The target was an HMA domain-containing protein: MEKVTFNIEGMHCGSCAVGIQMLTSQMDGVTSAEVTYEGKKGTFEYDPTKVKKEDIIKAIADLGYKASE

The starting antibody Fv, numbered sequentially along each chain: VH: EVQLVESGGGLVQPGGSLRLSCAASGFISDYDIDNWVRQAPGKGLEWVGEINSEGEGYTTHYAESVKGRFTISRDDSKNSLYLQMNSLKTEDTAVYYCAREDFYKDSYGRLIRGGMPWGQGTTVTVSS VL: DIVMTQTPLSLSVTPGQPASISCKSSQSSSLPLLILLLNWVLQKPGQSPQRLIYEASKRDSGVPDRFSGSGSGTDFTLKISRVEAEDVGVYYCMQSMEGWTFGQGTKLEIK

All structures and effects on binding described here came from computation, not experiment.

## Step 1: CDR-H3

Heavy-chain E101Y + R110T was predicted to destabilize the complex. E101 had grazed target S15, and tyrosine found no lasting contact. The shorter T110 gave up arginine's packing against target Q26, while neighboring heavy-chain L111 lost its backbone hydrogen bonds to target S25 and Q26, plausibly loosening the loop.

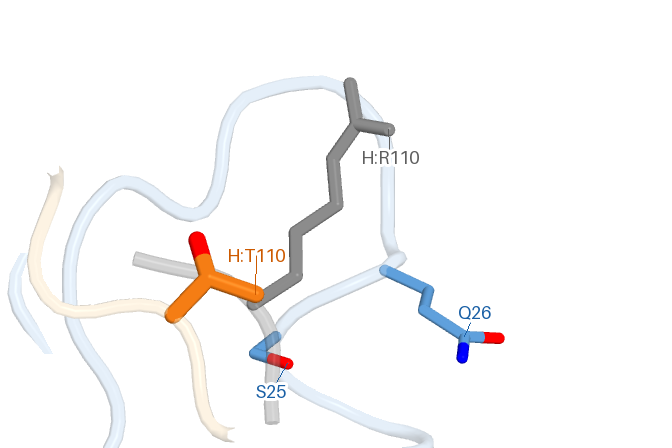
Heavy-chain R110T near target S25 and Q26, with the old side chain gray, the new one orange and target residues blue. Here and below, any dashes link polar atoms that lie close in one sampled model; the description keeps to bonds found in a majority of the models.

## Step 2: CDR-H3 and CDR-L3

Heavy-chain R110Y + light-chain G99D was computed to be unfavorable. R110 had rested against target Q26, and G99 lay at the edge of target C13. The variant could not be placed reliably, leaving the cause unclear.

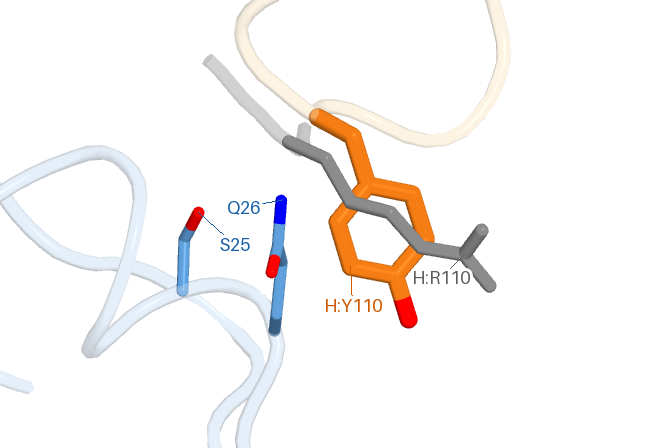
Heavy-chain R110Y with target S25 and Q26.

## Step 3: CDR-H2 and CDR-H3

Heavy-chain E56S + E101Y was predicted to destabilize the complex. E56 had lain against target T36 and Y37 and hydrogen-bonded to the backbone of Y37 and E38. Serine, probably too short, kept none of this, and heavy-chain G57 lost its bond to target E38. Y101 again found no partner.

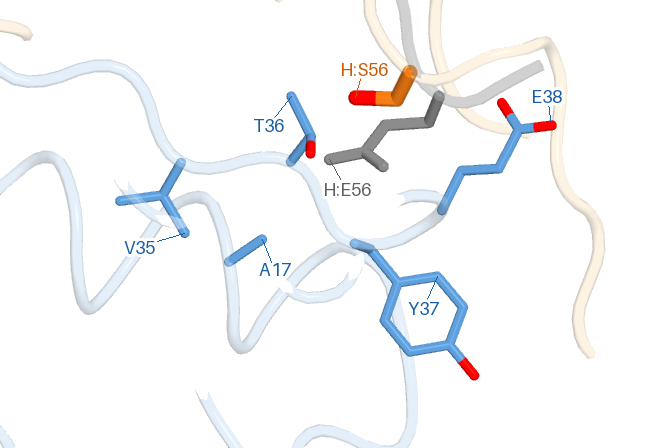
Heavy-chain E56S with target T36, Y37 and E38.

## Step 4: Larger aromatics

The computed effect of heavy-chain E56F + F103W was unfavorable. Phenylalanine cannot make glutamate's side-chain hydrogen bonds, and tryptophan might crowd target V18 and M22, where F103 had sat. Without a trustworthy structure, both ideas remained guesses.

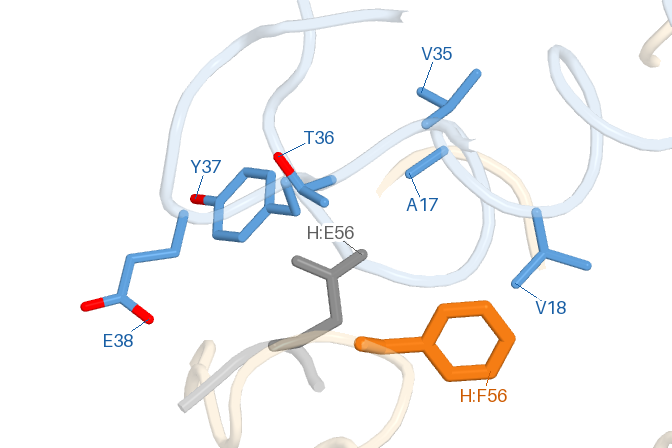
Heavy-chain E56F with target V18 and V35 through E38.

## Step 5: Leucines to tyrosines

Heavy-chain L111Y + light-chain L33Y was predicted to destabilize the complex. L111 had nestled against target V18, Q21 and M22, and L33 against target G19 and Y65. Bulkier, more polar rings may have fitted poorly, but their placement was too uncertain to tell.

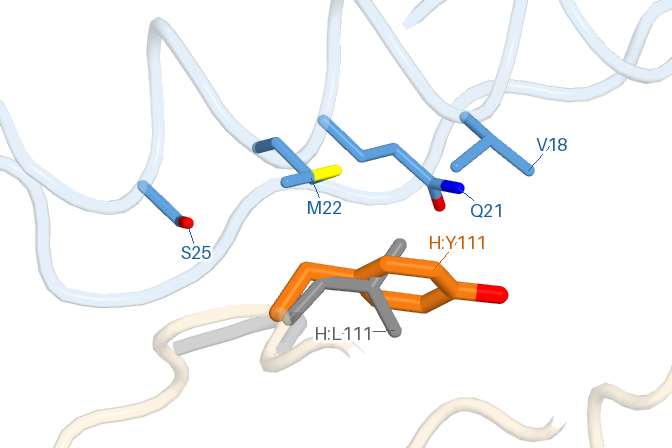
Heavy-chain L111Y with target V18, Q21, M22 and S25.

## Step 6: Asparagine and proline

Heavy-chain L111N + R113P was computed to be unfavorable. N111 hydrogen-bonded to target Q21 but surrendered leucine's packing and backbone bonds along the helix. Heavy-chain Y31 and R110 also let go of target E34 and Q26, respectively. These losses apparently outweighed closer contact between P113 and target M22, and extra packing by light-chain L33.

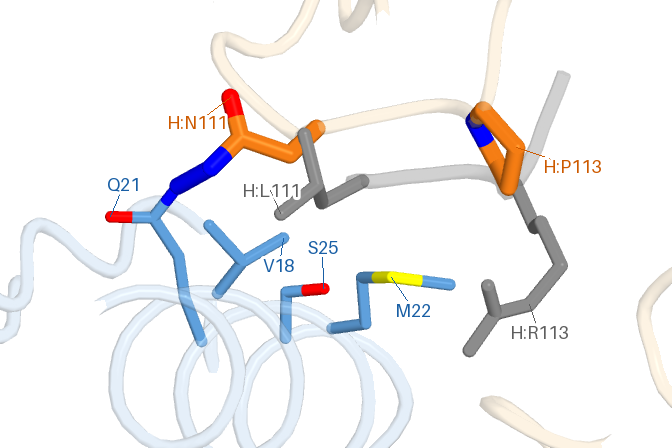
Heavy-chain L111N + R113P with target V18, Q21, M22 and S25.

## Step 7: Aspartate and phenylalanine

Heavy-chain E56D + L111F left predicted stability about the same. D56 preserved glutamate's contacts, though close to the like charge of target E38. F111 retained leucine's contacts except target V18, and heavy-chain Y31 lost its bond to target E34. Similar chemistry seemed tolerated at both sites.

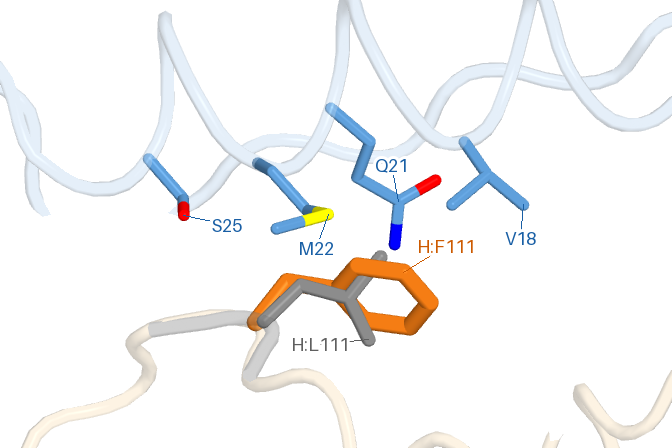
Heavy-chain L111F with target V18, Q21, M22 and S25.

## Step 8: CDR-H2 and CDR-L2

Heavy-chain N52H + light-chain E55R was computed to be roughly neutral. Histidine settled against target G14, which asparagine had only brushed, while arginine lost glutamate's faint contact with target M22.

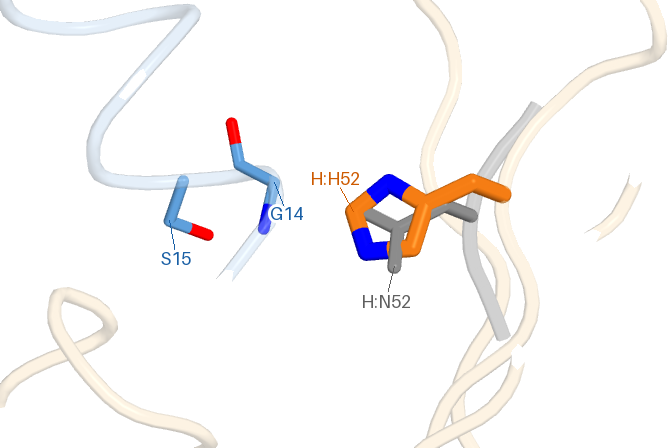
Heavy-chain N52H with target G14 and S15.

## Step 9: Tyrosine and proline

Predicted stability hardly moved with heavy-chain F103Y + R113P. The ring stayed on target V18 and M22, and proline met M22 more closely than arginine had. Heavy-chain K105 gained a hydrogen bond to the target A33 backbone as heavy-chain L111 lost its bond to target Q26, perhaps an even trade.

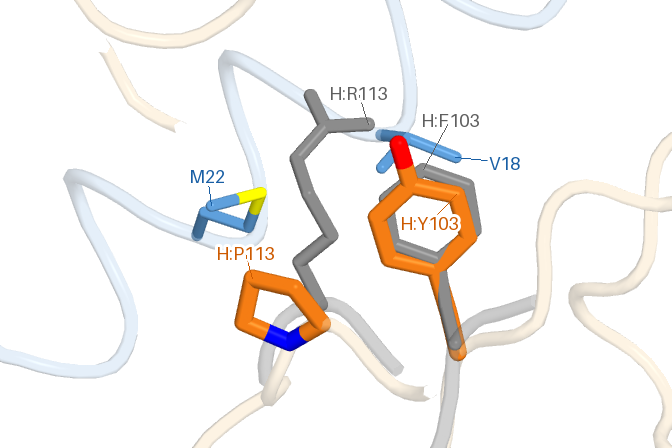
Heavy-chain F103Y + R113P with target V18 and M22.

## Step 10: CDR-L1 serines

Light-chain S29D + S30G was predicted to be about neutral. Position 29 had no persistent contact before or after. Glycine removed the hydrogen bond from S30 to the target L63 backbone, suggesting that it was dispensable.

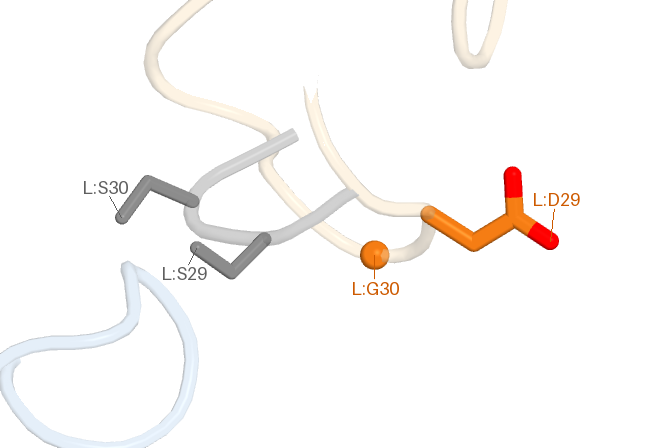
Light-chain S29D + S30G, with the old binder overlaid on the new pose and no target residue near enough to draw.

## Step 11: CDR-H1 and CDR-L3

Heavy-chain Y31F + light-chain S96D made little computed difference. Their respective hydrogen bonds to target E34 and S15 disappeared, as did part of the heavy-chain E56 contact. New interactions may have compensated, including heavy-chain N52 with target S15 and light-chain L31 with target D62.

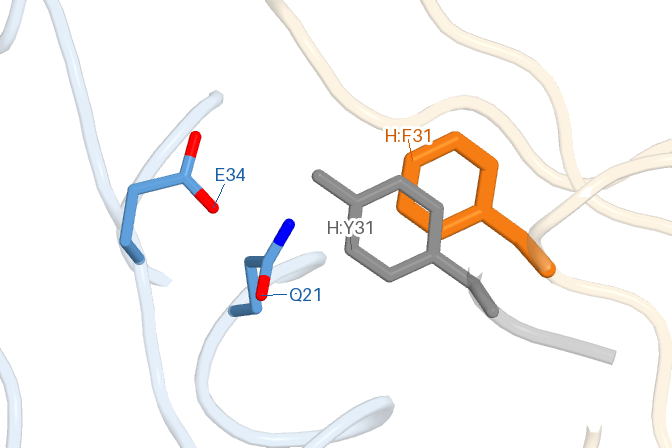
Heavy-chain Y31F with target Q21 and E34.

## Step 12: CDR-H3 and CDR-L1

Heavy-chain R113I + light-chain S30Q was computed to be essentially neutral, so the start remained the running best. Isoleucine firmed up a marginal contact with target M22, and glutamine exchanged the bond to target L63 for bonding and packing with Y65. Losses elsewhere, including the heavy-chain L111 bond to target Q26, possibly offset this.

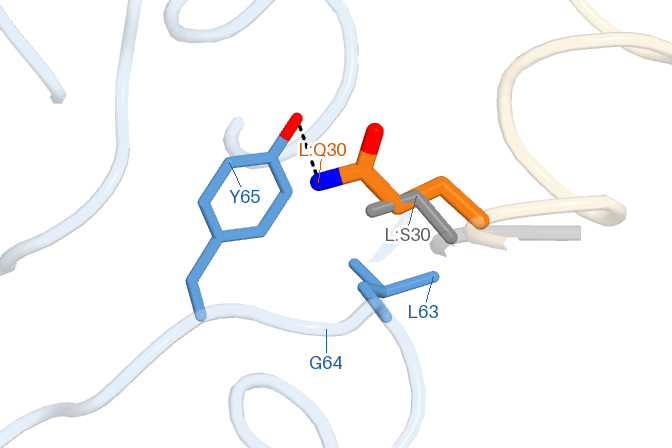
Light-chain S30Q with target L63, G64 and Y65.

## Step 13: CDR-H2 and CDR-L1

Heavy-chain G55R + light-chain P32I was predicted to stabilize the complex greatly and became the running best. Where glycine had made no lasting contact, arginine reached a target strand, forming a salt bridge with E34 and a hydrogen bond to the V35 backbone. Isoleucine pressed against target D62 and L63, which proline had only skimmed.

Heavy-chain H61 lost its bond to target Y37, but charge pairing and added nonpolar contact probably more than repaid that. Neither replacement was tested alone.

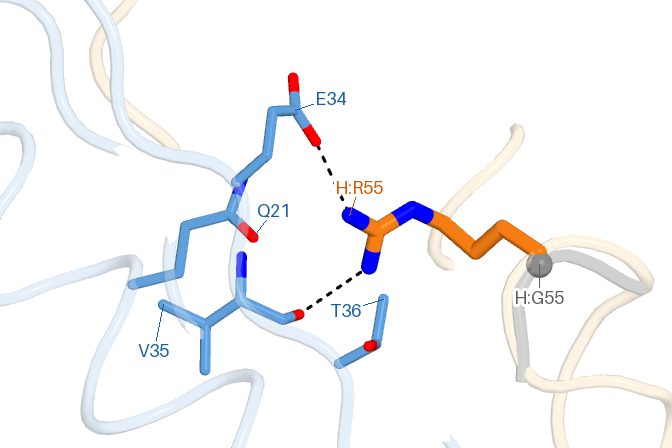
Heavy-chain G55R with target Q21, E34, V35 and T36.

## Step 14: CDR-H1 and CDR-H2

Heavy-chain I33S + E56Y was computed to be strongly unfavorable. Serine lost isoleucine's slight contacts with target G14, S15 and V18. Tyrosine left the target T36 to E38 stretch for V18, and heavy-chain R55 and G57 lost their bonds to target V35 and E38. The disruption thus seemed to spread along CDR-H2.

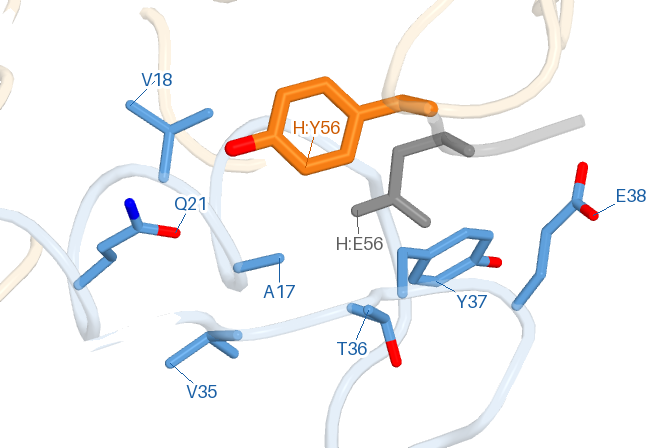
Heavy-chain E56Y with target V18 and V35 through E38.

## Step 15: Glutamate and phenylalanine

Heavy-chain T59E + light-chain L36F produced no clear predicted change and was not kept. Both sites had made only glancing contacts. E59 now met target C13 and Y37 and bonded to the G14 backbone, while F36 covered target M22 and L23. Losses at heavy-chain G57 and L111 and light-chain S96 may have canceled these gains.

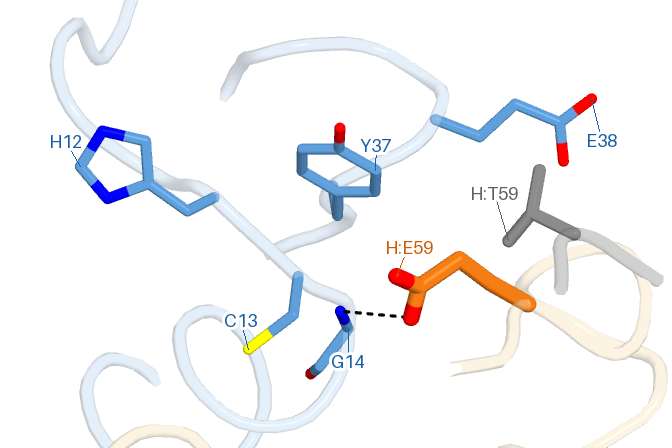
Heavy-chain T59E with target C13, G14 and Y37.

## Step 16: Along CDR-L1

Light-chain S30Q + L37F was computed to be favorable, and both replacements were carried forward. Glutamine traded the bond to target L63 for packing against Y65. L37 had scarcely reached target S15, whereas phenylalanine spread over S15, V18 and G19, where glycine leaves room for a ring. S30Q had been in a neutral pair earlier, which hinted at a role for L37F without isolating it.

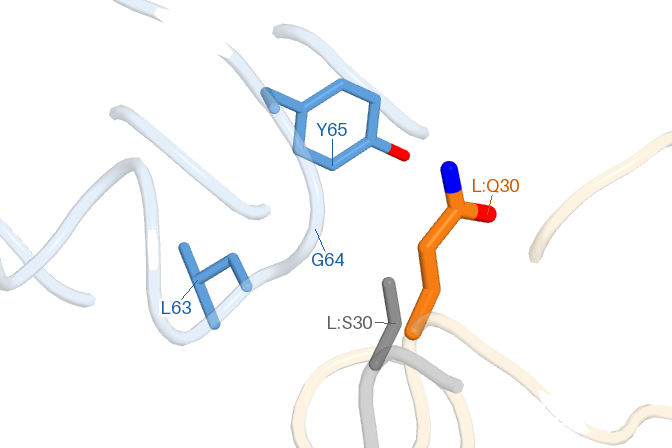
Light-chain S30Q beside target L63, G64 and Y65.

## Step 17: Leucines in the CDR3 loops

Heavy-chain I112L + light-chain M97L was predicted to stabilize the complex and joined the running best. Position 112 stayed at the fringe of target M22 and Q26. L97 sat against target S15 and C16, which methionine had only brushed. Branched leucine may have fitted the start of that helix better, though the replacements were not separated.

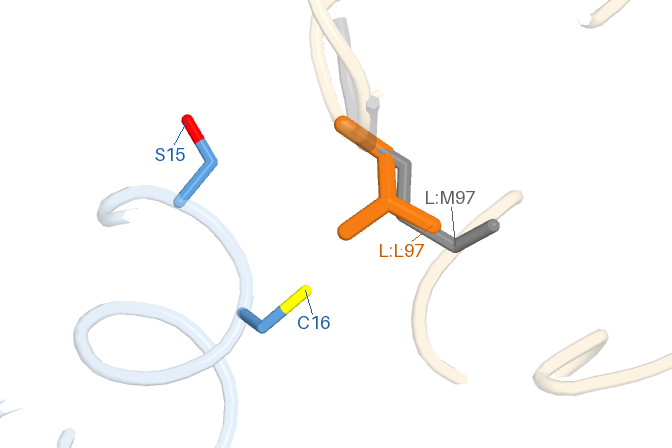
Light-chain M97L with target S15 and C16.

## What the predictions favored

The overall best carried heavy-chain G55R + I112L and light-chain S30Q + P32I + L37F + M97L, and was computed to be far more favorable than the start, with a confidently modelled interface.

Its sequence: VH: EVQLVESGGGLVQPGGSLRLSCAASGFISDYDIDNWVRQAPGKGLEWVGEINSEREGYTTHYAESVKGRFTISRDDSKNSLYLQMNSLKTEDTAVYYCAREDFYKDSYGRLLRGGMPWGQGTTVTVSS VL: DIVMTQTPLSLSVTPGQPASISCKSSQSSQLILLILFLNWVLQKPGQSPQRLIYEASKRDSGVPDRFSGSGSGTDFTLKISRVEAEDVGVYYCMQSLEGWTFGQGTKLEIK

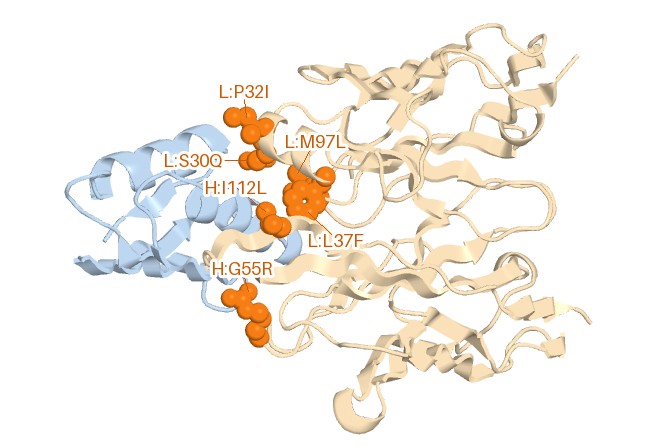
The whole final complex, with the target pale blue, the binder pale orange and side chains differing from the start as orange spheres.

The predictions favored hydrophobic cover along the target helix from S15 to L23, supplied by heavy-chain F103 and L111 and light-chain L33, L36, F37 and L97. Nearby, light-chain I32 suited target L63, and light-chain Q30 lay against target Y65. The target's E34 to E38 stretch called for polar partners: positive heavy-chain R55 and K105 for E34, and a carboxylate at heavy-chain 56 for the Y37 and E38 backbone.

Because replacements came in pairs, the cautions were tentative. On the heavy chain, the predictions favored avoiding serine or aromatics at 56, tyrosine at 101, threonine or tyrosine in place of R110, and asparagine or tyrosine at 111.